# Mutating a minibinder against acyl carrier protein

The target was bacterial acyl carrier protein.

Target sequence: MSDVAERVKKIVHDHLGVDEAKVVENASFIDDLGADSLDTVELVMAFEEEFGIEIPDDAAEKILTIKDAVTFIESQQ

Starting binder sequence: SREFRRFMEALVEIKEEFPGAHKLLNMLVEVGYKARRGEVSEEDLAELAEKQEEFIENGGSEEDLEEIMRIIRRV

Predicted starting complex, target first:
Amino acid sequence: MSDVAERVKKIVHDHLGVDEAKVVENASFIDDLGADSLDTVELVMAFEEEFGIEIPDDAAEKILTIKDAVTFIESQQ
Amino acid sequence: SREFRRFMEALVEIKEEFPGAHKLLNMLVEVGYKARRGEVSEEDLAELAEKQEEFIENGGSEEDLEEIMRIIRRV
């Protein structure tokens, strides 16, 4: 598991309070992990802070799974 | 846009100060996306009013609700 993926999963686990076993790359924040729309906004902002990046609104709307987040963040590193 | 980003940032900050407002703030996120597209309906506004009532019914204070809405209007 990449360093980015590990850090993303920790943020998701800490923010949503979900079992670590559920925090897998293909898991949907809303559909699988119980996030609502506000949670996803918070997660994106937490990713920006952790990785020192800016996630434009258009990109943020497409970040629906852990894999989506990791792919975008890795593209910015 | 900068205005939309500031709106969302304000909602996240409000959630940190008023954790009991989560459902209200979630509705505001959803309405915010619809407003950006010009798609807010009467039903959306009614649901927003319902979420404000739920905040009070679940133990939120009128003073906290007024402060939340004041912050949002300033954005």
């Amino acid at each position: 598991m990449s360093d980015v993926a590990e850090r993303v999963k920790k943020i998701v686990h800490d923010h949503l309070g979900v079992d670590e076993a559920k925090v897998v790359e293909n898991a949907s924040f809303i559909d699988d992990l119980g996030a609502d729309s506000l949670d996803t906004v918070e997660l994106v902002m937490a990713f920006e802070e952790e990785f020192g990046i800016e996630i434009p609104d258009d990109a943020a709307e497409k970040i629906l799974t852990i894999k989506d987040a990791v792919t975008f963040i890795e593209s910015q590193q | 846009s900068r205005e939309f980003r500031r709106f969302m940032e304000a909602l996240v900050e409000i959630k940190e100060e008023f954790p009991g407002a989560h459902k209200l703030l979630n509705m505001l996120v959803e309405v915010g996306y619809k407003a950006r597209r010009g798609e807010v309906s009467e039903e959306d506004l009614a649901e927003l009013a319902e979420k404000q009532e739920e905040f009070i019914e679940n133990g939120g204070s009128e003073e906290d609700l007024e402060e939340i809405m004041r912050i949002i209007r300033r954005v």

Every structure and change in binding described here was predicted by a computational model, and none was observed in an experiment.

Trial 1. The binder mutations L11->V + V12->R + E16->R were predicted to be harmful relative to the starting design, which remained the baseline. On the binder's first helix, V12 had rested against target E42 and M45. R12 kept M45 and formed a salt bridge with target E49, while V11 only grazed target L38 and R16 found no steady partner. Binder E30 gained a contact with target S37, but binder R5 and E9 came off M45 and binder K15 came off L38, suggesting that the new charge pair did not repay the lost packing.

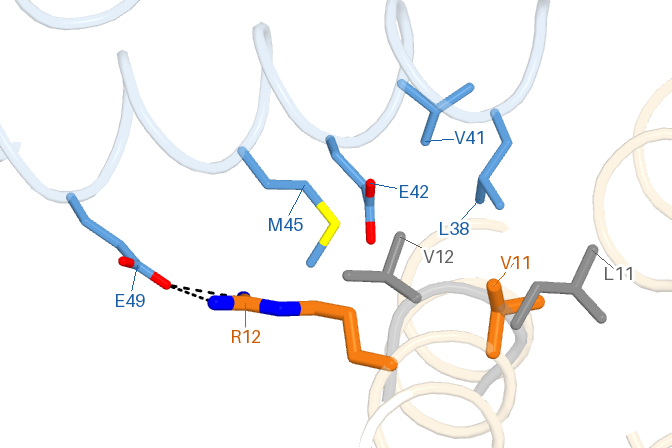
V12->R and L11->V near target L38, E42, M45 and E49, with old side chains in gray, new ones in orange and target residues in blue. The close-ups each come from a single predicted structure, whose polar contacts are dashed; the text goes by what most predictions agree on, which may be fewer bonds.

Trial 2. E9->R + H22->Q + N26->D was predicted to be very harmful, and the binder could no longer be placed reliably. On its second helix, H22 had hydrogen-bonded to target D36, and N26 to the backbone of target S37 and L38. Aspartate lacks asparagine's hydrogen-bond donor and would bring a negative charge beside D36, a plausible cause, though the three mutations were not separated.

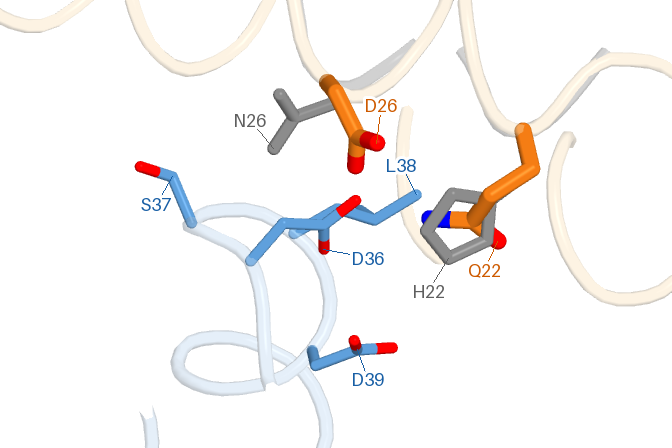
H22->Q and N26->D overlaid on the baseline pose, beside target D36, S37, L38 and D39.

Trial 3. The prediction for K15->S + N26->G + V29->I was strongly harmful. Binder K15 had lain against target L38 and formed a salt bridge with target E42, whereas serine managed only a hydrogen bond to E42. Glycine at 26 gave up the hydrogen bonds to the target backbone. Binder I29 added target V41 to its contacts, and binder F4 and R37 reached target D57 and E61, but these gains apparently could not replace two well-matched polar side chains.

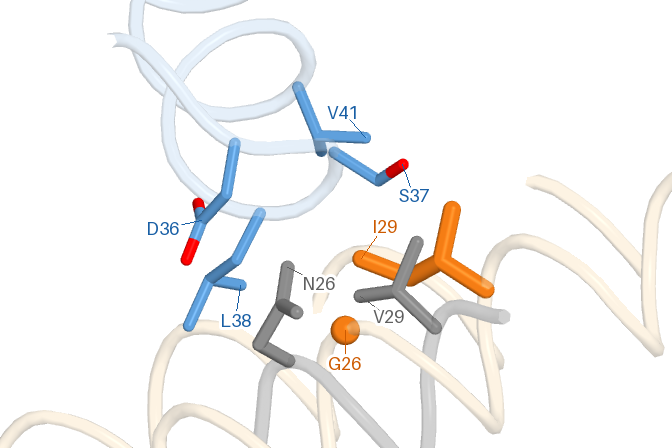
V29->I and N26->G with target D36, S37, L38 and V41.

Trial 4. S1->M + N26->F + V29->K came out as very harmful in the prediction, with no dependable bound structure. Binder S1 had made a backbone hydrogen bond to target D57, while binder N26 and V29 had met target S37 and L38. Phenylalanine cannot supply asparagine's side-chain hydrogen bonds, and lysine would put a charge where valine had packed, so either might have disrupted this patch.

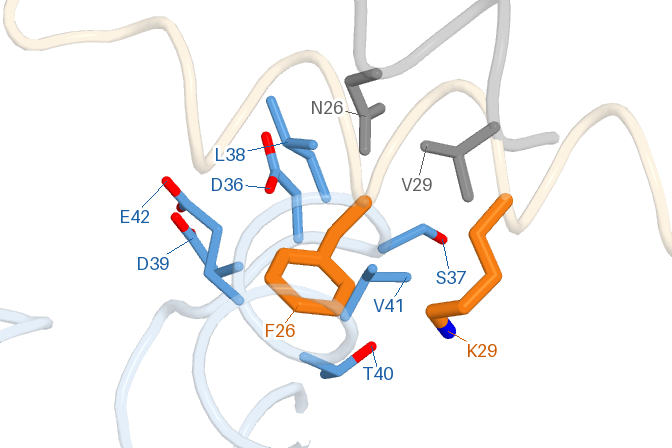
V29->K and N26->F superimposed on the baseline pose, with target residues D36 through E42.

Trial 5. E9->R + L11->V was predicted to be helpful, and both mutations entered the baseline. Binder R9 lay against target M45 as glutamate had, and V11 brushed target L38. Binder R5 and K15 lost some packing, so the contacts alone did not explain the gain. Swapping a negative charge for a positive one may have suited the nearby target E48 and E49. Both mutations had appeared in harmful combinations earlier, which pointed suspicion at their companions in those trials.

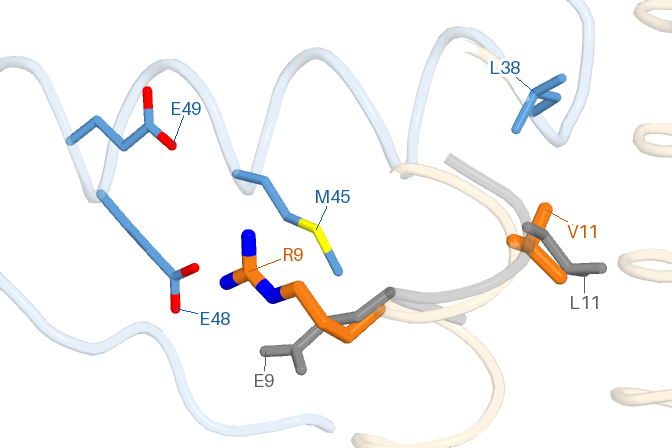
E9->R and L11->V with target L38, M45, E48 and E49.

Trial 6. Against the new baseline, V12->R + N26->D was predicted to be severely harmful, leaving the binding geometry uncertain. The pair replaced a compact valine on target E42 and M45 with a long, charged residue, and again put an acid beside target D36. It probably disturbed the footing of both binder helices at once.

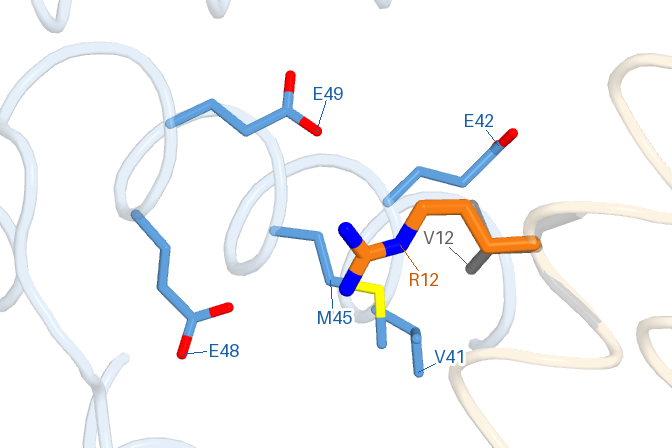
V12->R overlaid on the baseline pose, among target V41, E42, M45, E48 and E49.

Trial 7. E3->P + V12->R + L25->I was also predicted to be very harmful, and no trustworthy complex emerged. Binder E3 had made no steady target contact and L25 had only skimmed target L38, leaving V12 as the main interface residue changed. Arginine may have been too bulky there, although proline could also have altered the start of the first helix.

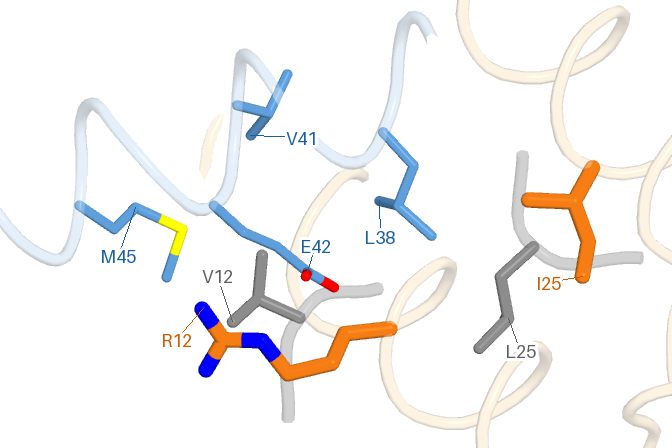
V12->R and L25->I with target L38, V41, E42 and M45.

Trial 8. For R5->Q + R9->Q + V12->L, the predicted effect was strongly harmful. Binder R5 had formed a salt bridge with target E48 and a hydrogen bond to the backbone of target I55; glutamine lost both and merely brushed target D57. Binder Q9 hardly reached target M45. L12 added target V41, and binder F4 and K15 gained packing, but binder N26 and V29 no longer packed against target L38. Removing two positive charges opposite an acidic surface likely contributed.

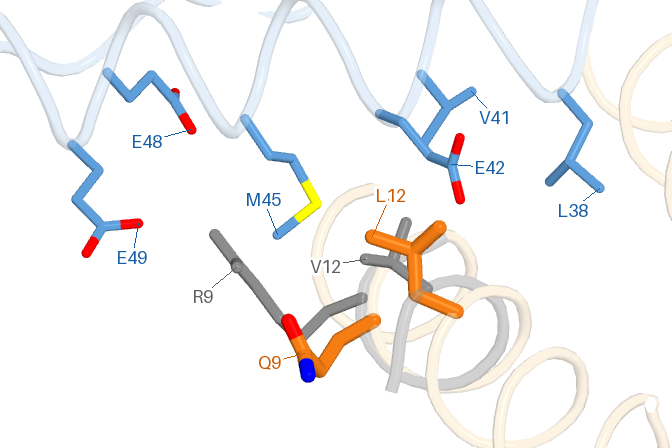
V12->L and R9->Q with target V41, E42, M45, E48 and E49.

Trial 9. E16->R + G32->A + E67->K was predicted to be helpful, and all three mutations were carried forward. Binder E16 had lacked a steady partner, whereas R16 formed a salt bridge with target E49. It had not done so in trial 1, perhaps because binder R12 had taken that partner. A32 on the binder's second helix and K67 on its fourth made no steady target contact. The new bridge was the most visible explanation, but alanine's preference for helices or a less negative overall charge could have shared the credit.

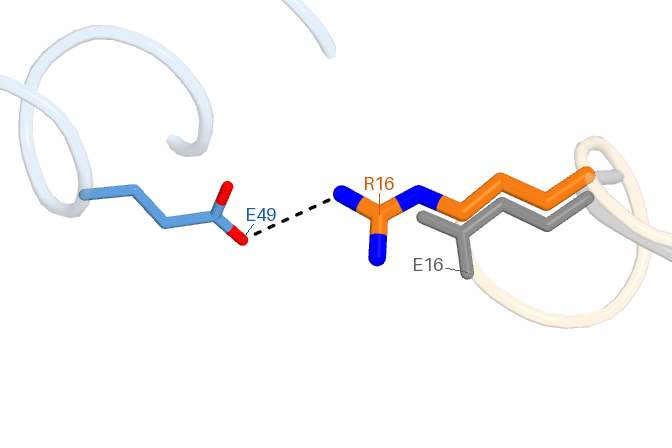
E16->R with target E49.

Trial 10. R5->A + V29->S + R36->K was predicted to be very harmful compared with this baseline, and the binder's position became unreliable. Alanine could not reproduce the links from binder R5 to target E48 and I55, and serine offered less nonpolar surface to target L38. Lysine kept the charge of binder R36, but might have had trouble reaching its partner, target E61.

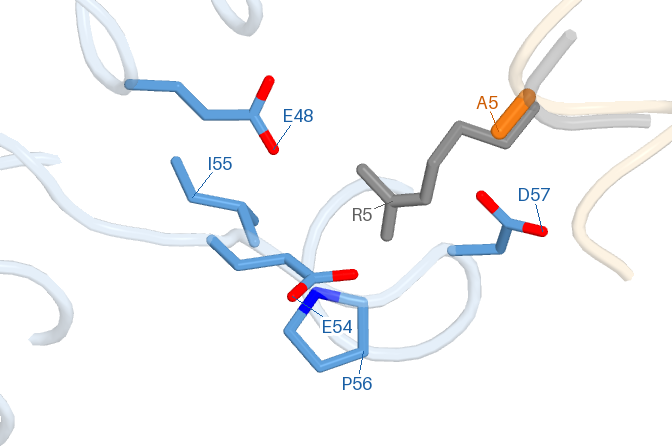
R5->A placed on the baseline pose, near target E48, E54, I55, P56 and D57.

Trial 11. With F4->R + E30->H + R36->Y, the prediction was severely harmful and gave no clear binding arrangement. Binder F4 and E30 had made only glancing contact with target D57 and S37, respectively. Tyrosine at 36 removed the charge that had paired with target E61, while replacing F4 might have weakened the binder's own packing.

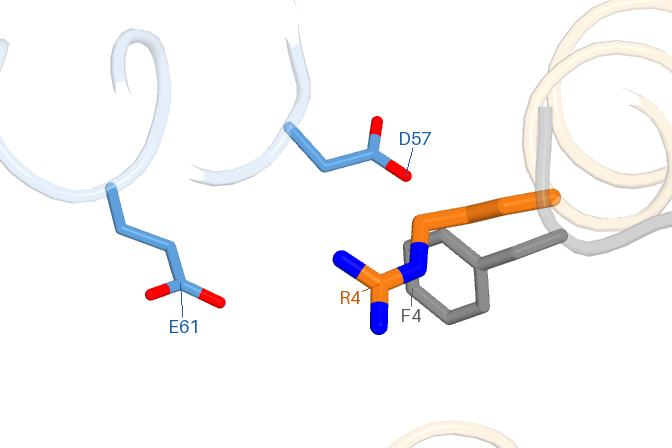
F4->R with target D57 and E61.

Trial 12. M8->Y + V12->L was predicted to be very harmful. Both binder positions kept their partners, with Y8 on target V41 and L12 on target E42 and M45. However, the bridge from binder R16 to target E49 disappeared, while one appeared between binder R37 and target E61. The larger side chains may have shifted how the first helix sat against the target.

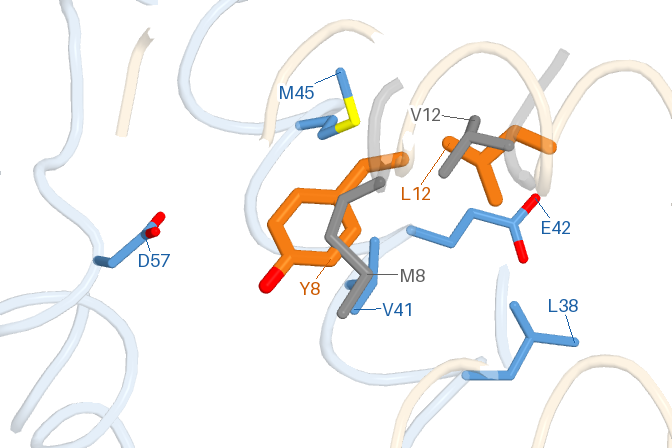
V12->L and M8->Y with target L38, V41, E42, M45 and D57.

Trial 13. L25->F + E30->Q had a strongly harmful predicted effect. Before and after, these second-helix positions only grazed target L38 and S37, so the contacts did not explain the result.

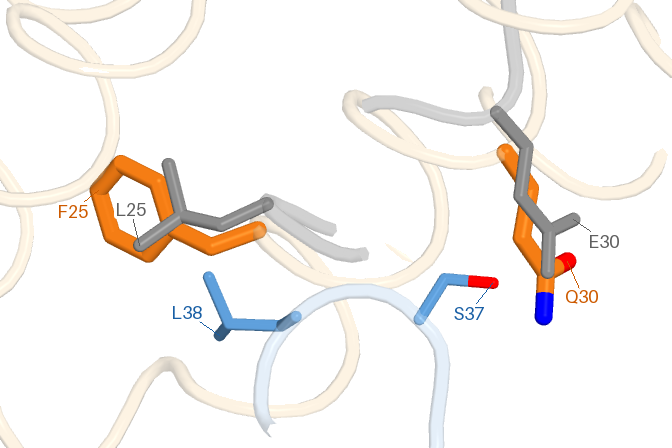
L25->F and E30->Q with target S37 and L38.

Trial 14. F4->L + L25->Q + Y33->H was predicted to be very harmful, with no convincing placement of the binder. The original residues had only lightly touched target D57, L38 and V41, respectively. All three had sizable nonpolar surfaces, so they may have mattered more for holding the binder's helices together than for contacting the target.

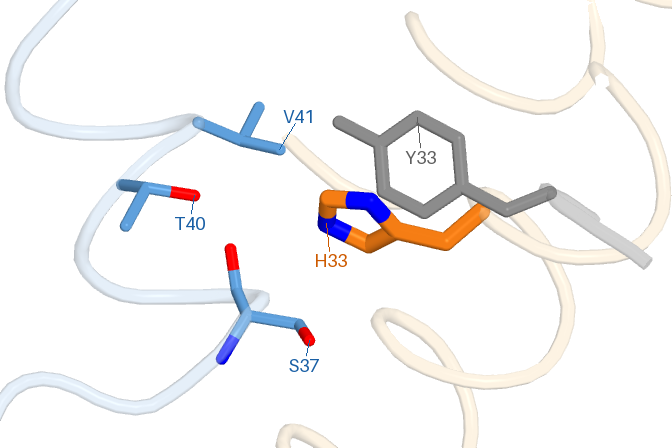
Y33->H superimposed on the baseline pose, beside target S37, T40 and V41.

Trial 15. The pair S1->I + L25->A was predicted to be severely harmful and left the complex poorly defined. Binder S1 had bonded to target D57 through its backbone, which isoleucine could in principle also do. Alanine removed most of a leucine at the edge of target L38. Every replacement of binder L25 had now fared badly, hinting at a structural role, although none was tested alone.

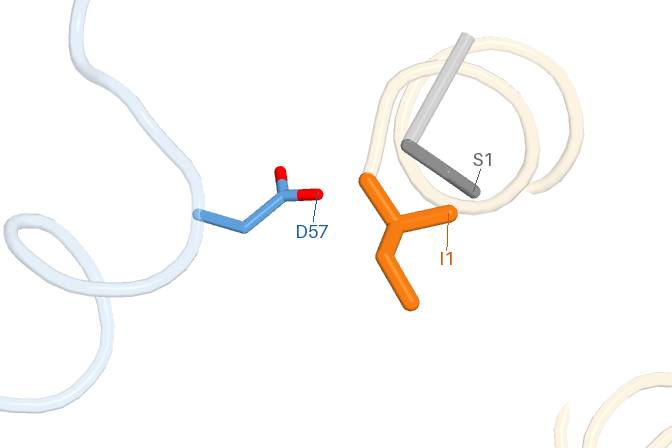
S1->I overlaid on the baseline pose, with target D57.

Trial 16. V12->A + R16->Y + E30->D was predicted to be very harmful, and the binder found no reliable seat. Alanine offered less surface to target E42 and M45, tyrosine could not keep the salt bridge to target E49, and aspartate shortened a side chain that had scarcely reached target S37. Alongside the arginine and leucine variants, this suggested that valine's size suited binder position 12.

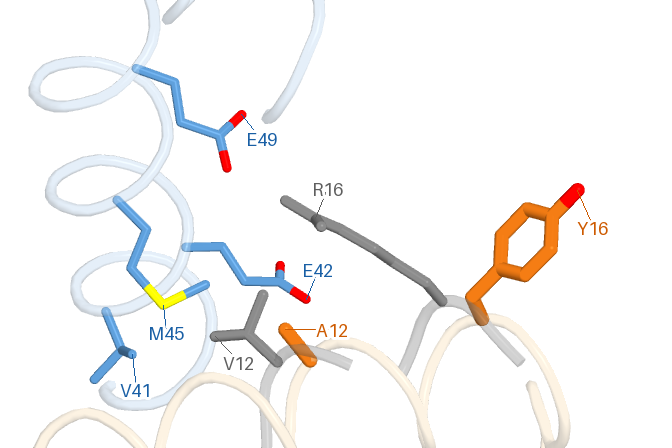
V12->A and R16->Y with target V41, E42, M45 and E49.

Trial 17. N26->W + V29->T gave a strongly harmful prediction, without a dependable bound structure. Tryptophan was probably too large for the spot where binder N26 had bonded to the backbone of target S37 and L38. Threonine kept valine's shape but brought a hydroxyl toward the nonpolar side chain of L38.

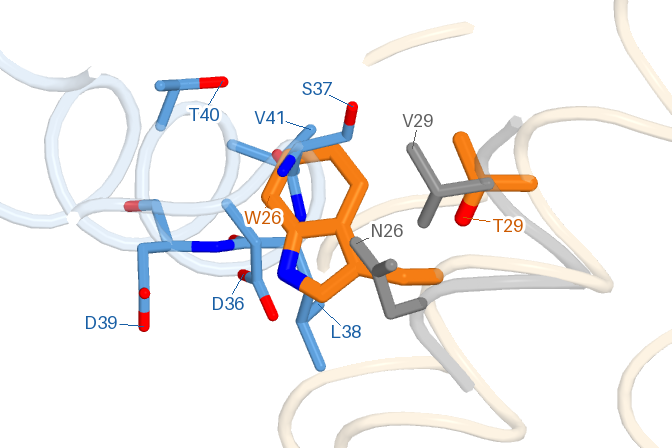
N26->W and V29->T placed on the baseline pose, with target residues D36 through V41.

The best design was the one from trial 9, carrying E9->R + L11->V + E16->R + G32->A + E67->K. It was predicted to be far better than the starting binder, and its interface was modelled with confidence.

Final binder sequence: SREFRRFMRAVVEIKREFPGAHKLLNMLVEVAYKARRGEVSEEDLAELAEKQEEFIENGGSEEDLEKIMRIIRRV

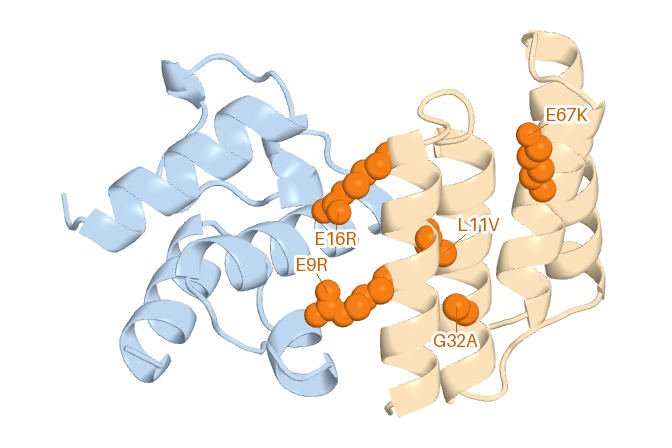
The whole final complex, with the target in pale blue, the binder in pale orange and side chains that differ from the start as orange spheres.

Against this target, the predictions favored a binder that covered a small nonpolar patch, target L38, V41 and M45, and met the surrounding acids with positive charges. On the binder's first helix, that meant flexible M8 and compact V12 for packing, with R9 along target M45. Binder R5, K15, R16 and R36 supplied long, basic side chains for target E48, E42, E49 and E61, respectively. The second helix did best with H22 hydrogen-bonding to target D36, the small neutral amide of N26 bonding to the target backbone, and nonpolar V29 against target S37 and L38.

The predictions disfavored combinations that replaced binder N26, resized V12, removed salt-bridging charges or changed L25 despite its slight contact with the target. Added positive charge appeared useful at binder positions 9 and 16, but not at the packing positions 12 and 29. Because every trial combined mutations, these preferences for individual positions remained inferences.